# Fitting a small sheet to the charged helices of a DinB-like protein

The target, a bacterial DinB-like domain protein, offers a helical surface crowded with arginine, glutamate and aspartate, with little exposed nonpolar area. A binder must pack against these side chains while leaving their charges access to water or a partner.

Target sequence: MLSDFLDEYRRYRLLGEKAIAQLPDDALNRIPAADANSVAMLMRHVGGNLASRFTNFLAEDGEKPWRERDTEFETRDYTRAEVDEWWARGWSVLEREVGALADADLARTVHIRGQPLTVHQALCRSLAHVAMHVGQIVLLAREATGDRWQTLSIPKGKSAEYNRSPTLEKRPH

Starting minibinder, 70 residues: MIIREDLTEEELIELGKELIEEYGDSGFVVLYEDEEDDKRAYATYFVYDDILYVYVYYDGYVPSAEIDLN

Co-folded model of the target and the binder:
Amino acid sequence: MLSDFLDEYRRYRLLGEKAIAQLPDDALNRIPAADANSVAMLMRHVGGNLASRFTNFLAEDGEKPWRERDTEFETRDYTRAEVDEWWARGWSVLEREVGALADADLARTVHIRGQPLTVHQALCRSLAHVAMHVGQIVLLAREATGDRWQTLSIPKGKSAEYNRSPTLEKRPH
Amino acid sequence: MIIREDLTEEELIELGKELIEEYGDSGFVVLYEDEEDDKRAYATYFVYDDILYVYVYYDGYVPSAEIDLN
Repeated sequence: MLSDFLDEYRRYRLLGEKAIAQLPDDALNRIPAADANSVAMLMRHVGGNLASRFTNFLAEDGEKPWRERDTEFETRDYTRAEVDEWWARGWSVLEREVGALADADLARTVHIRGQPLTVHQALCRSLAHVAMHVGQIVLLAREATGDRWQTLSIPKGKSAEYNRSPTLEKRPH
Repeated sequence: MIIREDLTEEELIELGKELIEEYGDSGFVVLYEDEEDDKRAYATYFVYDDILYVYVYYDGYVPSAEIDLN
């Protein structure tokens, strides 16, 4: 069912959002090891990948001519503002395009770099890709935040007063 | 509403309700754009498990709220 896909995509988006919100600005571009990616690179890559796969999902190939895939993994200093936008736009494309599908569409054929797959297979493939990179983002953000790390869920045993208020969160500057 | 880096929870809740009413349960919406000053504000939002998550991007700040829809 498409609703199960959307729920899982949103769960990983939320994990990523909560991790990114805790990431210090001076850690944004840190390369953790040789040939590894910074959080900034991962944010651009996830956003760019989602935008490429899902823009005009049923009508266009999942690898867009405008996508600069090779540059997504080049070392450079990103601003927080630019990678935030890549990230947010990629997710909004997924929400719009997948949210407009019906369960009957799961059997339809799409293409990525000319190779055919079902909508169902494309959703599975992209979900796994997102989950892997969100896991990398979470690990890097936790390492950079250290002992100030906040769990990505409400800790059990908290009083009811903590559970009654909306939270306002600002990213570290 | 006037977009600022220090939006209150009440302002974010009101914005989130307006976004759902106008654009549905998720979206990416440009709230303000001034090309001469290269300034821009946008909101992205989605609903998960009956909670609305709203993020406003403005001037390097990301005020956000989690709004229980129940």

Nothing here has been tested at the bench: all structures and effects on binding are model predictions. Each design makes substitutions in the working design, the best one so far. Substitutions always refer to the binder.

## The sheet and neighbouring loops

Design 1. What do Y48L, Y57L and V62E do together? Y48 lies against target D7, R10 and L14, Y57 against target D84, and V62 against target R171.

Result: A much weaker binder is expected, and the model cannot place it reliably. Three contacting residues change at once, so their effects cannot be separated. The starting sequence remains the working design.

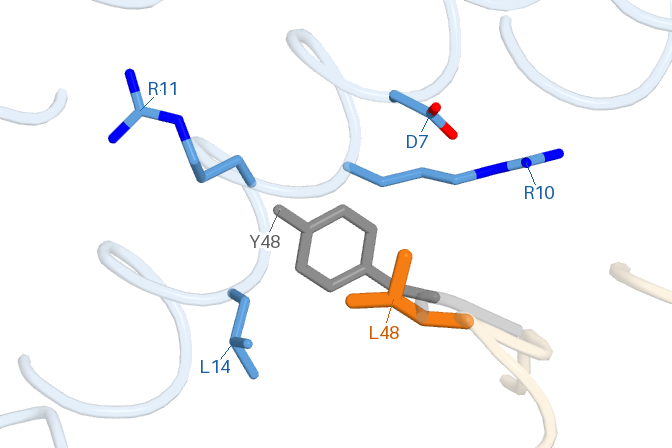
Y48L near target D7, R10, R11 and L14, with the old side chain gray, the new one orange and target residues blue. The close-ups each come from a single predicted structure, whose polar contacts are dashed; the text counts only contacts that most of the models share.

Design 2. How do R40N, V62Y and A65I fare? R40, on strand 2, forms a salt bridge with target E85 and sits near target R89. V62 touches target R171, while A65 has no lasting contact.

Result: This is expected to be a weaker binder, with an uncertain pose, and is dropped. Asparagine cannot form the salt bridge, though the other substitutions may also contribute.

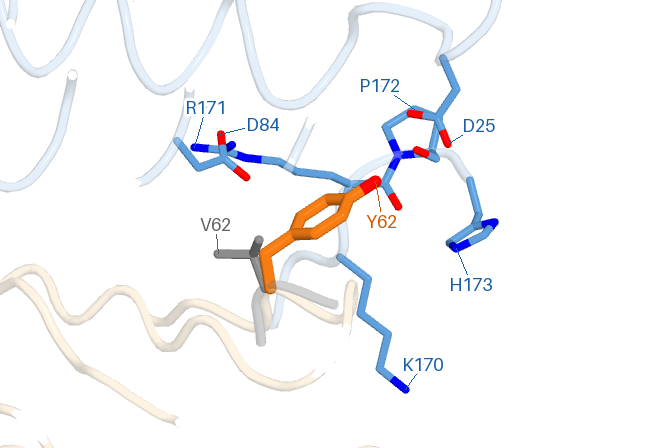
V62Y with target D84, R171 and nearby residues.

Design 3. What follows from E5N and Y45E? Neither E5, in a loop, nor Y45, on strand 2, steadily touches the target.

Result: The pair is expected to give a much weaker binder, with no dependable pose, and is discarded. Contacts do not explain this. Y45 may face the binder's core, where a charge could disturb the fold.

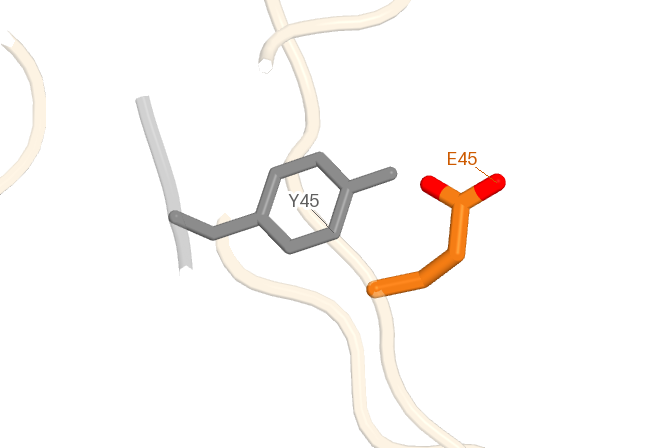
Y45E, with no target residue close enough to draw.

Design 4. What does Y53M do on strand 3, where the tyrosine rests on target L14?

Result: The model expects a much weaker binder and finds no convincing placement, so Y53 stays. A flat, rigid ring probably covers this exposed leucine better than flexible methionine does.

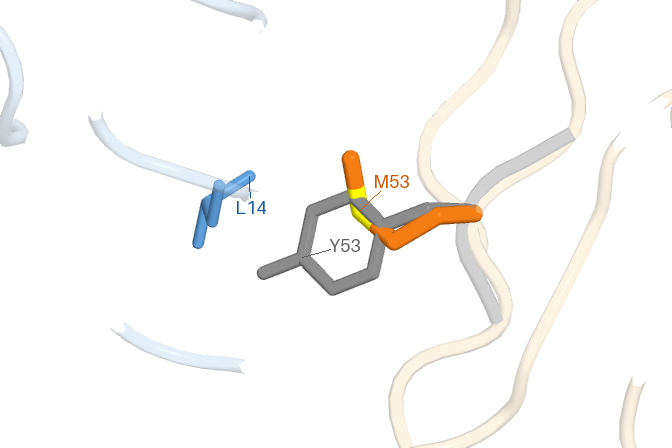
Y53M beside target L14.

Design 5. What happens with Y61K, at a loop position without steady target contact?

Result: The binder is expected to be about as strong as before, and the working design is unchanged. K61 only grazes target D25, apparently too little to matter.

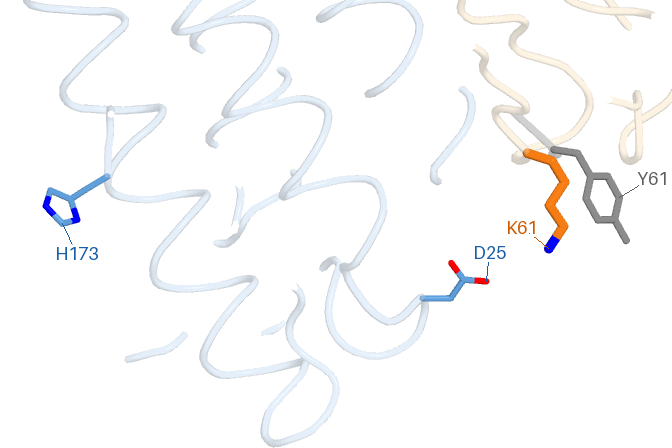
Y61K with target D25 and H173.

## Across the sheet, from edge to edge

Design 6. What comes of S26R and F28T on strand 1? S26 touches target E95, and F28 lies across target A88, R89 and S92.

Result: Expected to be a much weaker binder, this design has no reliable pose and is set aside. Threonine may cover too little of the helix, or arginine may crowd position 26.

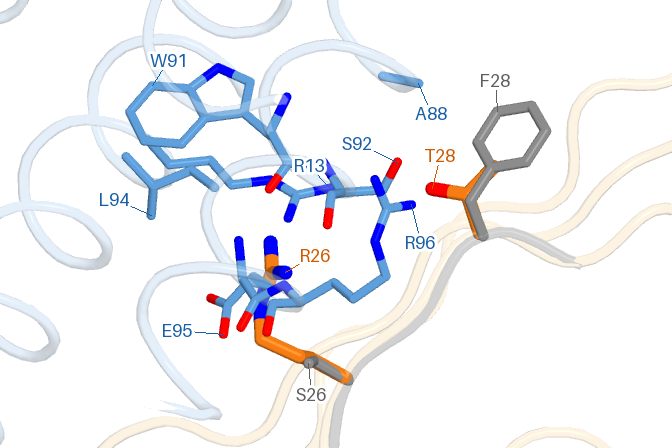
F28T and S26R near target A88, S92 and E95.

Design 7. What does V62E do alone, replacing the loop valine that meets target R171?

Result: A much weaker binder is expected, its placement unresolved, so V62 stays. Glutamate could in principle pair with R171, but target D84 is also nearby and may repel it. This substitution could by itself account for design 1.

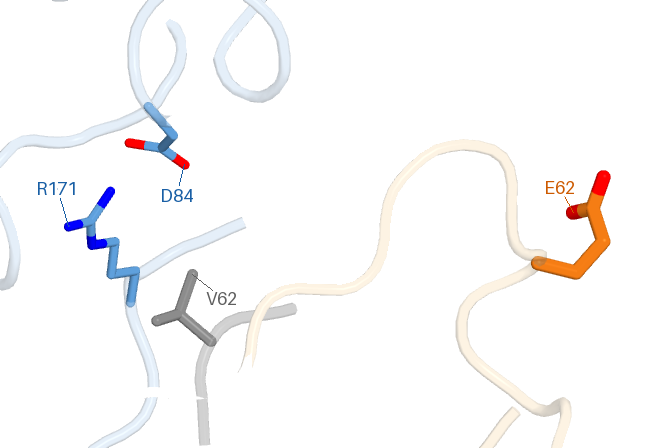
V62E with target D84 and R171.

Design 8. How does the binder respond to L12Y, T44E and Y48K? L12, in its helix, has no steady target contact. T44 hydrogen-bonds to target R13 and touches A88, while Y48 covers target D7, R10 and L14.

Result: The combination is expected to be a much weaker binder, lacks a trustworthy pose and is not kept. Lysine near the target's arginines, a crowded glutamate or a disturbed fold could each be responsible.

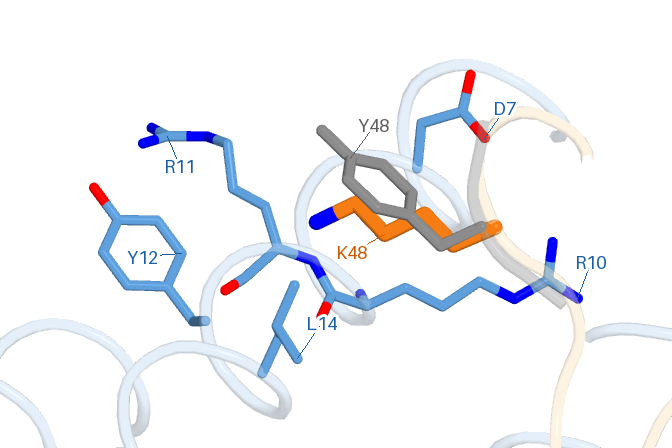
Y48K with target D7, R10, R11 and L14.

Design 9. What is the effect of S26A and Y55R? S26 meets target E95, and Y55, on strand 3, rests on target E17.

Result: This is expected to be a stronger binder and becomes the working design. The pose shifts, with A26 still against E95 and R55 just brushing E17. Arginine may suit the acidic surroundings, and alanine generally costs less than serine to remove from water, but neither is tested alone.

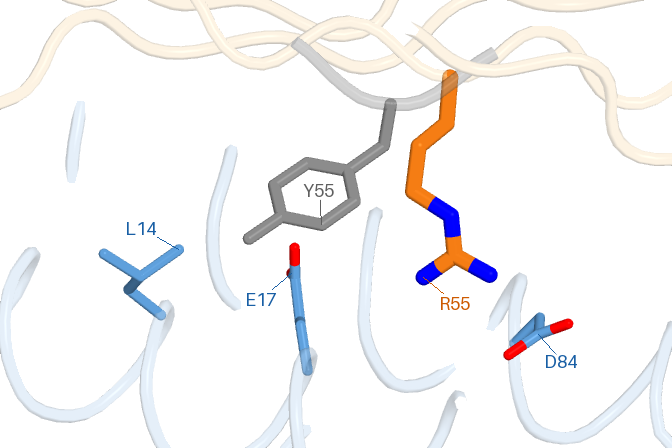
Y55R with target L14, E17 and D84.

Design 10. What does Y48L do alone? At the end of strand 2, Y48 now contacts target D7, R10, R11 and L14.

Result: The model expects a stronger binder, and L48 is carried forward. Leucine keeps the contacts with D7, R10 and R11 but leaves L14, and the pose moves again. Binder D49 gains a salt bridge to target R11, and the backbone of binder G60 hydrogen-bonds to target H173. Meanwhile, binder T44 loses its hydrogen bond to target R13 and its packing on A88, and binder R55 approaches the like charge of target R171.

The smaller side chain may let this end of the sheet settle differently. Design 1 also contained Y48L, a reminder that a group's outcome says little about each member.

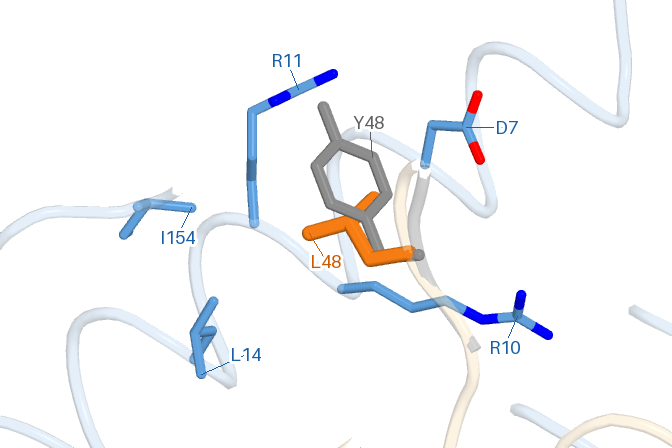
Y48L with target D7, R10, R11 and L14, the earlier binder overlaid on the new pose.

## The salt bridges along strand 2

Design 11. What does R40K change? R40 pairs with target E85, close to the positive charge of target R89.

Result: Although the charge is conserved, a much weaker binder is expected, with no settled pose, and the substitution is not adopted. Lysine's shorter reach may matter in this arrangement of the sheet.

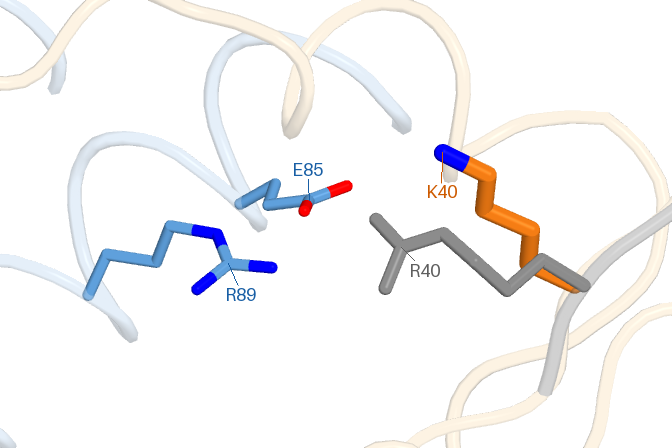
R40K with target E85 and R89.

Design 12. What about D49E? In the loop after strand 2, D49 pairs with target R11 and lies near the negative charge of target D7.

Result: This too is expected to be a much weaker binder, of doubtful placement, and the working design stands. The extra methylene may misalign the carboxylate in this setting.

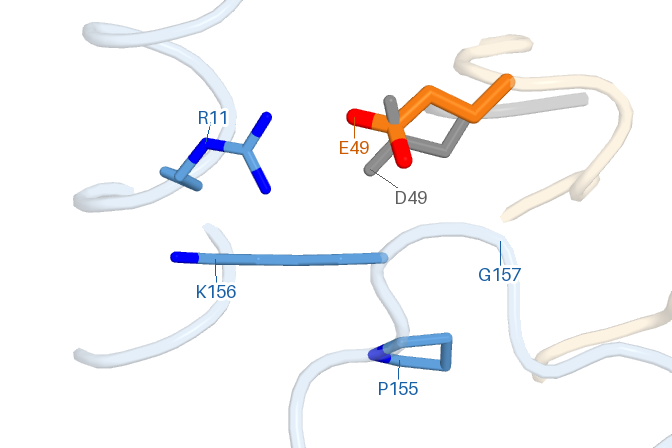
D49E with target R11 and P155 to G157.

Design 13. What happens when R40K, T44S and D49E come together? R40 and D49 pair with target E85 and R11, respectively, while T44 only skims target R13 and A88.

Result: Together they are expected to make a stronger binder, and all three enter the working design. K40 and E49 keep the salt bridges, E49 avoids target D7, and S44 restores the hydrogen bond to target R13. Binder R55 leaves target R171, while hydrogen bonds from binder G60 to target H173 and from binder S64 to target T167 disappear.

Losing threonine's methyl group may permit a fit that accommodates both new charged residues, each unfavorable alone. T44S is never tested separately, so the credit belongs to the combination.

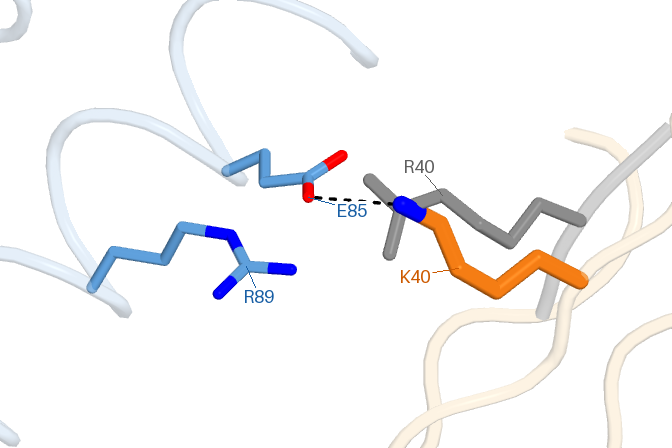
R40K with target E85 and R89.

## The binder's loops

Design 14. How do D25E and V62L affect the fit? Binder D25 forms a salt bridge with target R10, and V62 now lightly touches target D84.

Result: A much weaker binder is expected, so neither is kept. The pose shifts, yet E25 retains the bridge, L62 grazes target D84, E169 and R171, and binder R55 gains a bridge to D84. These contacts do not explain the loss; the longer side chains may displace the sheet.

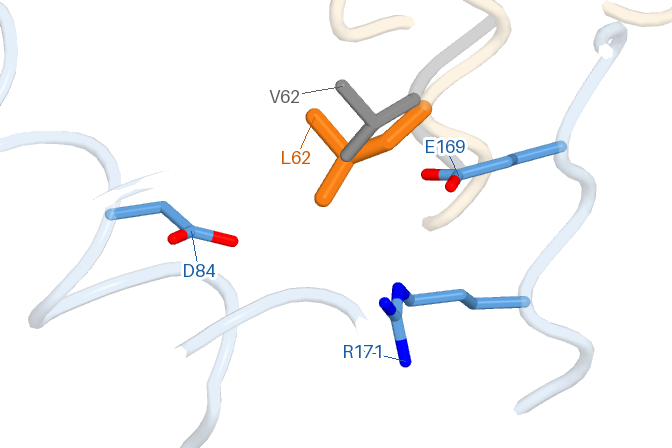
V62L with target D84, E169 and R171.

Design 15. What does Y58F do at a loop position with no steady target contact?

Result: The design is expected to be a much weaker binder, and Y58 stays. F58 makes no lasting contact either, but the pose changes. The hydroxyl may support the binder's own structure, though the interface contacts offer no explanation.

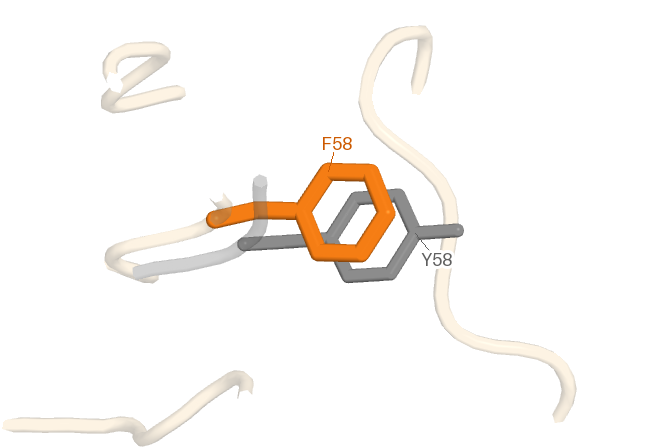
Y58F, with no target residue close enough to draw.

## What this target wants

Design 13 is the best overall, carrying S26A, R40K, T44S, Y48L, D49E and Y55R. Its interface is modelled with confidence, and it is expected to be a much stronger binder than the start.

Final sequence: MIIREDLTEEELIELGKELIEEYGDAGFVVLYEDEEDDKKAYASYFVLEDILYVRVYYDGYVPSAEIDLN

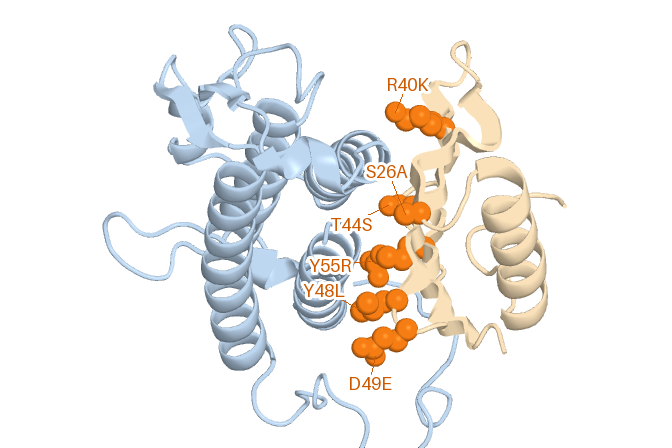
The final complex, with the target pale blue, the binder pale orange and side chains that differ from the start as orange spheres.

The predictions favor a sheet that lays aromatic rings on the helices: binder F28 on target A88, R89 and S92, Y42 on E85, F46 on R10, R13 and L14, Y53 on L14, and Y57 on D84. Of these, only Y53 is tested alone. Smaller residues complete the fit, with binder A26 against target E95, S44 hydrogen-bonded to R13, and L48 against D7, R10 and R11.

Around this packing, the favored design pairs opposite charges: binder D25 with target R10, K40 with E85, E49 with R11, R55 with E169, and E66 with K18. K40 and E49 are favored only as a set with S44.

The predictions argue against methionine at binder position 53, glutamate at 62 and phenylalanine at 58. They also counsel against assuming that a conservative substitution, or one away from the interface, is harmless.